# Designing a nanobody against ribosomal protein uS19

The target is small ribosomal subunit protein uS19.

Target sequence: MPRSIKKGPFVDNHLIKKVEKAVAGNDKRPIKTWSRRSMIVPEMVGLTIAVHNGRLHVPVYVTENMVGYKLGEFAATRTFRGHSGDRKAKGAEESKASE

Starting nanobody, numbered sequentially along its chain: QVQLVESGGGLVQVGGSLRLSCVVSGSVSRGYIIGWYRQAPGKRREMVADIFPTGKTNYAGSVKGRFTISRDNAKKTSYLQMNNVKPEDTGVYYCRLFSFYLYWGQGTQVTVSS

Co-folded model of the target and the binder:
Amino acid sequence: MPRSIKKGPFVDNHLIKKVEKAVAGNDKRPIKTWSRRSMIVPEMVGLTIAVHNGRLHVPVYVTENMVGYKLGEFAATRTFRGHSGDRKAKGAEESKASE
Amino acid sequence: QVQLVESGGGLVQVGGSLRLSCVVSGSVSRGYIIGWYRQAPGKRREMVADIFPTGKTNYAGSVKGRFTISRDNAKKTSYLQMNNVKPEDTGVYYCRLFSFYLYWGQGTQVTVSS
């Protein structure tokens, strides 16, 4: 049989466990993770995942249109603009994931 | 291991109807999206429809209003009701389960004849 599984998502096991636990318990508290490389999967929709960007855990509310992208794409690694830039102009919002 | 088994394909006349089924077997988390994709000869596999655990649906523009996707979570089955079929609907239809892992069925041929 030709293999129909082409390219499955990568999701870190620790994140899978946290998501499964949150869904099972109907727990809406943000889930902290360092796994920027994990793909956003359907189980995550409606959850807030606080993704570490090298400095802080940035809260990412997962919507269905994010499925298939990597978590890190929504938690920018740069919060500083060196020139006349204003972080607000770039939408660079920082939040404390520990709140 | 998760397996997807498709059924219901075959020959159907233009303007007719056909219902495809996809049964999910094995252990899978509850929050999966299940969908249908199709591939005509010489073309890329394209999305036809998908359905979230909540029942929210999405359709390709070319099938909207003619096809209806549904799911029965208790039976772990998805259905694709194909109404008013057109020659352009001819192709191999694949069931896809998207969760922590991605799974595809073997495909079922749908051939629309005049």

Every structure here is predicted, and every outcome is computed from the modelled interface rather than measured.

## CDR3 and its neighbouring loops

Problem. Binder Phe100 rests against target Val11, Ile16, Val19, Glu20, Val41 and Glu43, while Ser99 only grazes the surface. How does S99H+F100N compare with the starting design, our first incumbent?

Solution. It ranks far worse, with no reliable pose. Losing a ring from a largely hydrophobic patch is a plausible cause, though either substitution could contribute.

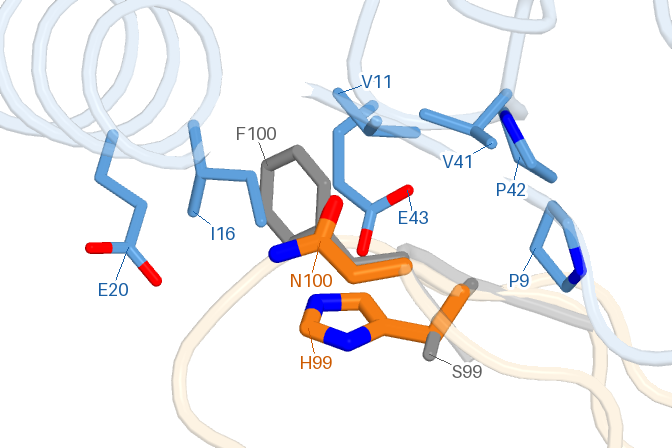
S99H+F100N overlaid on the incumbent's pose, with old side chains gray, new ones orange and target residues, including Val11, Ile16 and Glu43, blue. Each close-up shows one of several predicted models, with close polar atoms joined by dashes; the discussion ignores those that don't recur across predictions.

Problem. Binder Gly31 shares a backbone hydrogen bond with target Glu43. What happens with G31S+F100L, which also puts leucine on Phe100's hydrophobic patch?

Solution. The variant ranks worse and cannot be placed confidently. Leucine may cover the patch less fully, but its effect is entangled with the serine's.

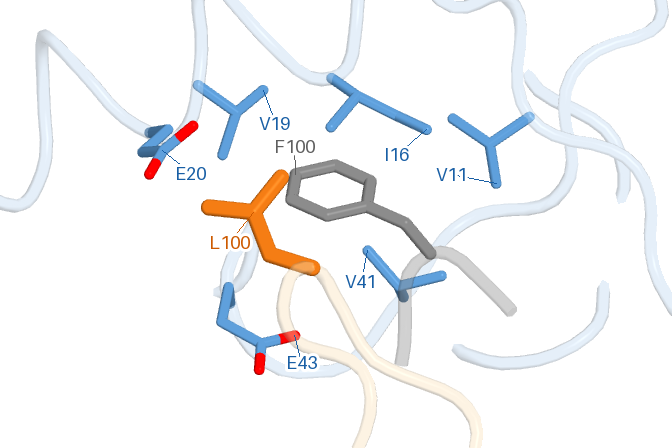
F100L beside target Val11, Ile16, Val19 and Val41.

Problem. Binder Phe52 lies against target Glu64, and Leu102 against target Gly8. How does changing both along with Phe100, in F52I+F100G+L102Y, turn out?

Solution. This combination ranks far worse, and its placement is uncertain. Glycine would leave the hydrophobic patch uncovered, which may be part of the cost.

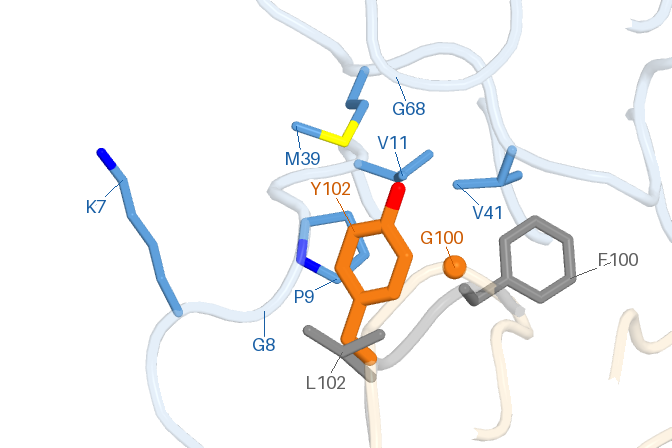
F100G+L102Y on the incumbent's pose, near target Gly8, Val11 and Val41.

Problem. F52G+S99E removes the ring beside target Glu64 and replaces a serine that brushes target Pro42 and Glu43. Where does it rank?

Solution. It ranks worse, without a dependable pose. Lost packing or repulsion between the new glutamate and target Glu43 could be responsible.

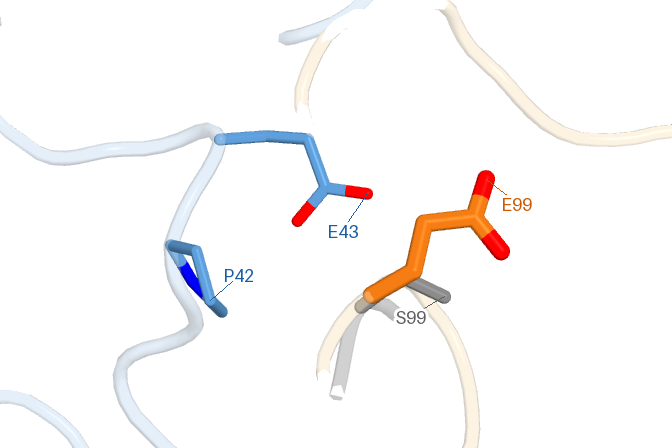
S99E on the incumbent's pose, beside target Pro42 and Glu43.

Problem. Binder Tyr101 lightly touches target Pro9 and Ile16. What follows from F52L+F100L+Y101F, which also replaces the rings at target Glu64 and the hydrophobic patch?

Solution. The variant ranks worse, and no clear pose emerges. Hydrophobic character alone seems insufficient at one or more of these positions.

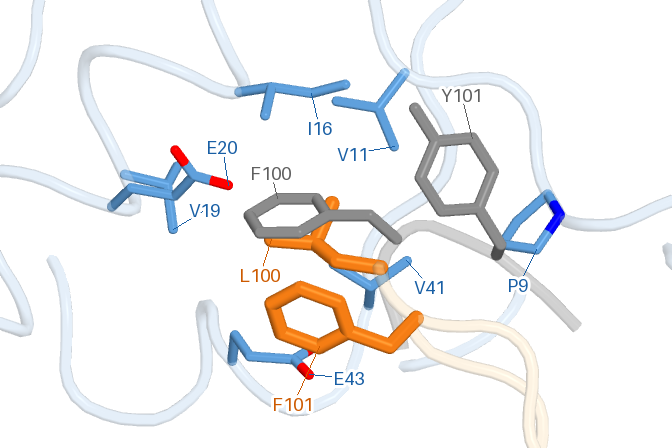
F100L+Y101F with target Pro9, Val11, Ile16 and Val19.

Problem. Y101F alone removes just a hydroxyl from the residue near target Pro9 and Ile16. How does it fare?

Solution. It ranks far worse, with no settled placement. Tyr101's faint contacts do not explain this. The previous variant includes the same substitution yet loses less, so the effects appear to depend on context.

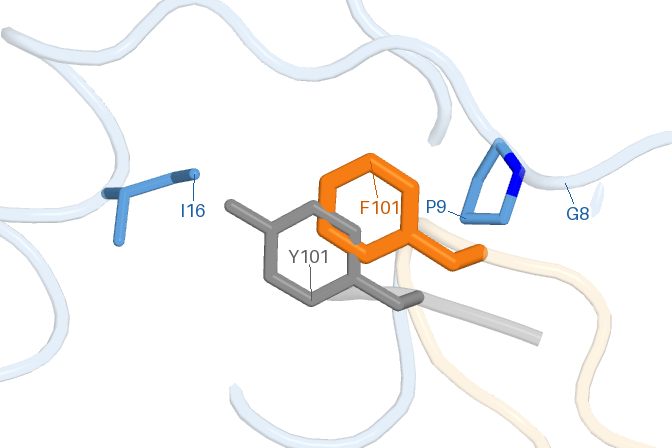
Y101F on the incumbent's pose, near target Gly8, Pro9 and Ile16.

Problem. Binder Phe98 nestles among target Pro9, Met39, Val41, Pro42 and Val67, next to the lightly engaged Ser99. What does F98W+S99F do?

Solution. The pair ranks far worse and yields no trustworthy pose. Enlarging adjacent side chains may crowd this surface.

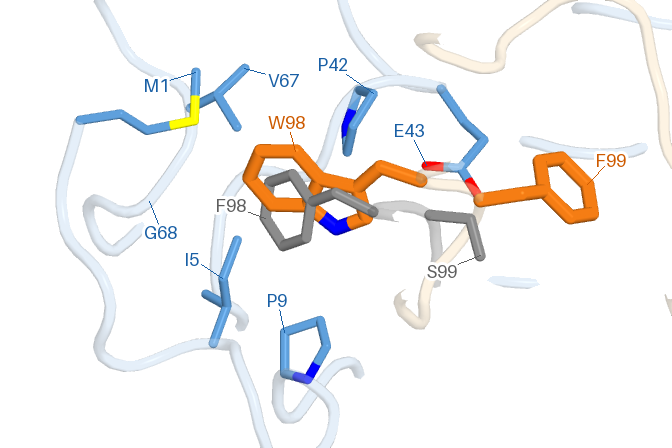
F98W+S99F with target Pro9, Pro42, Glu43 and Val67.

Problem. G31L+F52Y+F98R alters the binder residues touching target Glu43, Glu64 and the Met39 patch, respectively. How does it compare?

Solution. It ranks far worse, with its contacts unresolved. Arginine's charge may suit the nonpolar patch poorly, though this variant does not isolate it.

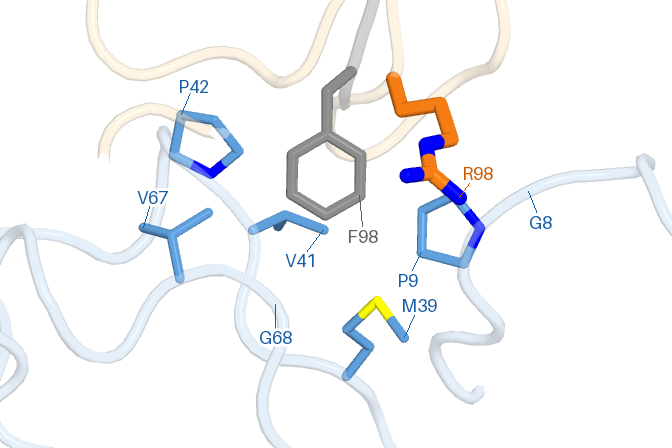
F98R among target Pro9, Met39, Val41 and Val67.

Problem. G31L+Y101F replaces the glycine bonded to target Glu43 and the tyrosine near target Pro9. What is the result?

Solution. The variant ranks far worse and lacks a reliable pose. Y101F ranks far worse by itself, so little can be inferred about binder Leu31.

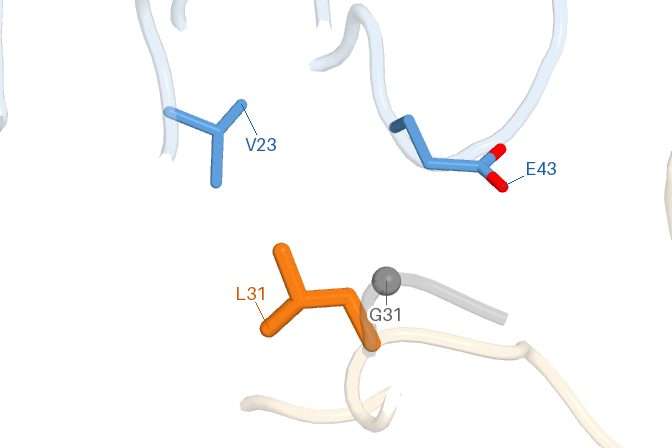
G31L on the incumbent's pose, beside target Val23 and Glu43.

## The flanks of the interface

Problem. Binder Gly31 meets target Glu43, Leu102 meets target Gly8, and Tyr103 skims target Ile5. Where does G31M+L102Q+Y103R land?

Solution. It ranks worse, leaving the starting design as incumbent. Its placement is too uncertain to suggest a cause.

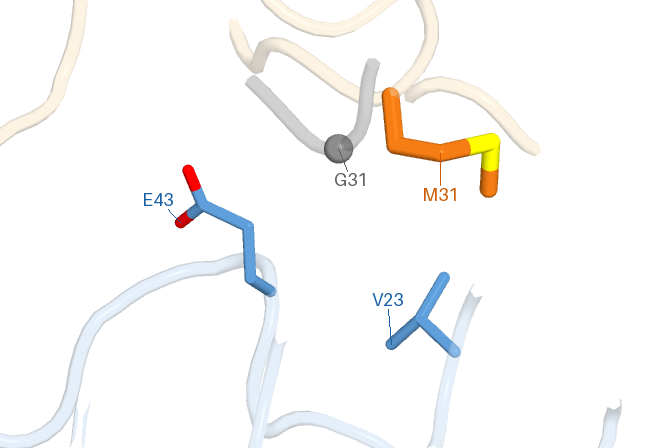
G31M on the incumbent's pose, near target Val23 and Glu43.

Problem. Binder Thr54 has no steady partner, Lys56 forms a salt bridge with target Glu64, and Leu102 touches target Gly8. How does T54S+K56R+L102E fare?

Solution. It ranks better and becomes the incumbent. Ser54 hydrogen-bonds to target Glu64, Arg56 keeps the salt bridge and adds a hydrogen bond to target Asn65, and Glu102 still touches target Gly8. The richer polar network may help, as may an acid near target Lys6 and Lys7, but the credit cannot be divided.

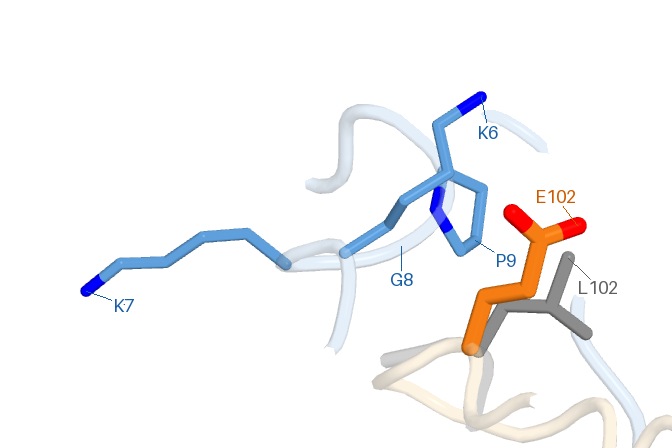
L102E alongside target Lys6, Lys7, Gly8 and Pro9.

Problem. In CDR1, binder Arg30 leans on target Val23. What does R30S do?

Solution. This variant ranks better and is carried forward. Ser30 makes no lasting target contact, so its contacts do not explain the gain. Perhaps a long, charged side chain is awkward beside the nonpolar valine.

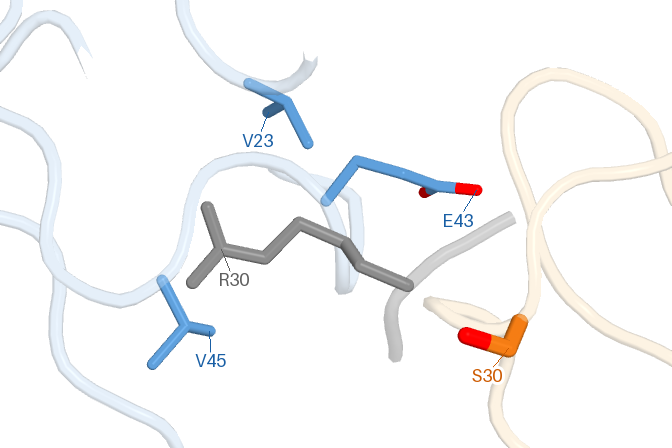
R30S with target Val23, Glu43 and Val45.

## The hydrophobic centre and its rim

Problem. In the incumbent, Phe100 covers its patch and now shares a backbone hydrogen bond with target Phe10, while Phe52 still meets target Glu64. How does F52T+F100W rank?

Solution. It ranks far worse. Thr52 touches and hydrogen-bonds to target Glu64, and Trp100 keeps the old contacts except target Glu20. Binder Ile33 and Phe98 even gain packing. The contacts hardly explain the drop, though tryptophan's bulk may fit poorly.

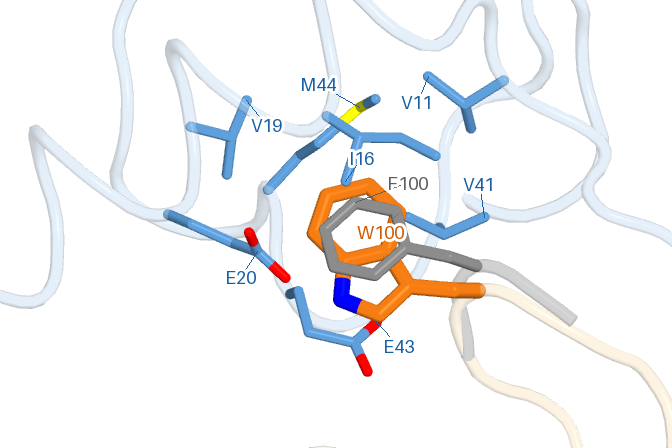
F100W among target Val11, Ile16, Val19, Glu20 and Val41.

Problem. Binder Gly31 now only brushes target Pro42 and Glu43, while Phe98 contacts target Phe10, Met39, Pro42 and Val67. What comes of G31L+F98L?

Solution. The pair ranks better, and both substitutions join the incumbent. Leu31 rests on target Glu43, Leu98 retains target Phe10 and Met39, and binder Ile33 reaches target Val67. A smaller residue at 98 may let the loops settle while Leu31 adds packing. Earlier losses involving G31L may therefore reflect its companions or the earlier pose.

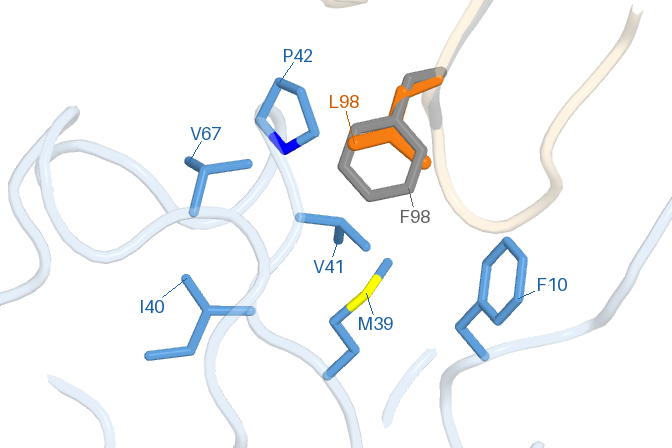
F98L beside target Phe10, Met39, Pro42 and Val67.

Problem. Binder Ser99 now hydrogen-bonds to target Glu43, Phe100 occupies its patch, and Tyr103 lies against target Lys6. How does S99F+F100L+Y103H compare?

Solution. It ranks far worse and cannot be positioned with confidence. Phenylalanine cannot supply serine's side-chain hydrogen bond, and the other substitutions may cost packing.

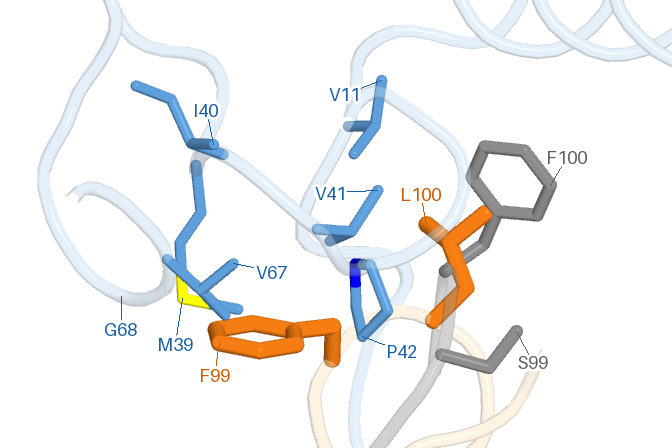
S99F+F100L on the incumbent's pose, near target Val11, Met39, Val41 and Pro42.

Problem. F100M changes only the binder residue that bonds to target Phe10 and covers the patch around target Val11 and Ile16. What happens?

Solution. The variant ranks far worse. Met100 keeps much of the patch but loses target Val11, and its backbone bonds to target Glu43 instead of Phe10. Other contacts shift too: binder Leu98 trades target Phe10 for Pro9, and Arg56 loses target Asn65. The rigid phenyl ring probably holds an arrangement that flexible methionine cannot.

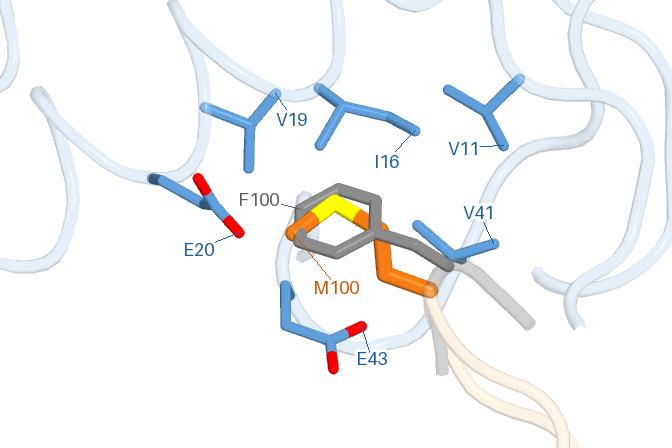
F100M among target Val11, Ile16, Val19 and Glu43.

Problem. Binder Tyr32 grazes target Pro42, Ile33 contacts target Pro42 and Val67, and Phe100 sits on its patch. Where does Y32L+I33M+F100R rank?

Solution. It ranks far worse, with no dependable pose. A charge among hydrophobic residues is a likely cost, although the CDR1 substitutions may contribute.

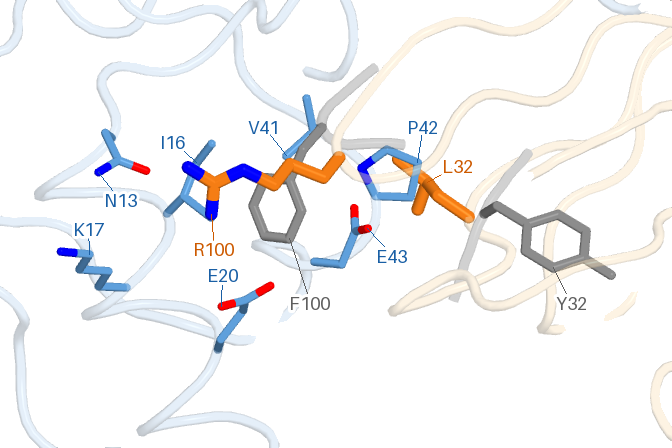
Y32L+F100R on the incumbent's pose, near target Ile16, Glu20, Pro42 and Glu43.

## The whole interface

The best design carries R30S+G31L+T54S+K56R+F98L+L102E. It ranks far better than the start, and its interface is confidently predicted.

Final sequence: QVQLVESGGGLVQVGGSLRLSCVVSGSVSSLYIIGWYRQAPGKRREMVADIFPSGRTNYAGSVKGRFTISRDNAKKTSYLQMNNVKPEDTGVYYCRLLSFYEYWGQGTQVTVSS

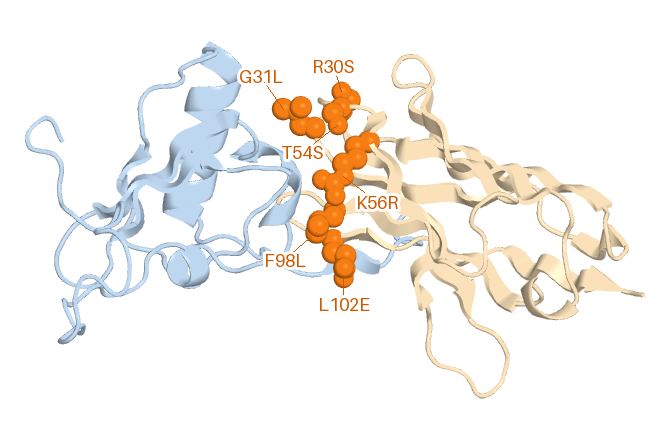
The final complex, with the target pale blue, the binder pale orange and side chains that differ from the start as orange spheres.

The predictions favor phenylalanine at binder position 100, covering target Val11, Ile16, Val19 and Val41. Every variant replacing it ranks worse or far worse, though only methionine is tested alone. Around it, they favor aliphatic packing from Leu31, Ile33 and Leu98, a small Ser99 bonded to target Glu43, and serine over arginine at 30.

On one flank, the favored design sets Phe52, Ser54 and Arg56 against target Glu64, combining packing, hydrogen bonding and complementary charge. On the other, binder Tyr101 through Trp104 run along the target's N-terminal segment, with backbone hydrogen bonds from Glu102 to target Lys7 and from Trp104 to target Ile5.

The predictions argue against replacing Phe100 or removing Tyr101's hydroxyl. Less directly, since the evidence comes from combined substitutions, they also disfavor larger residues at binder position 99 and tryptophan or arginine at 98.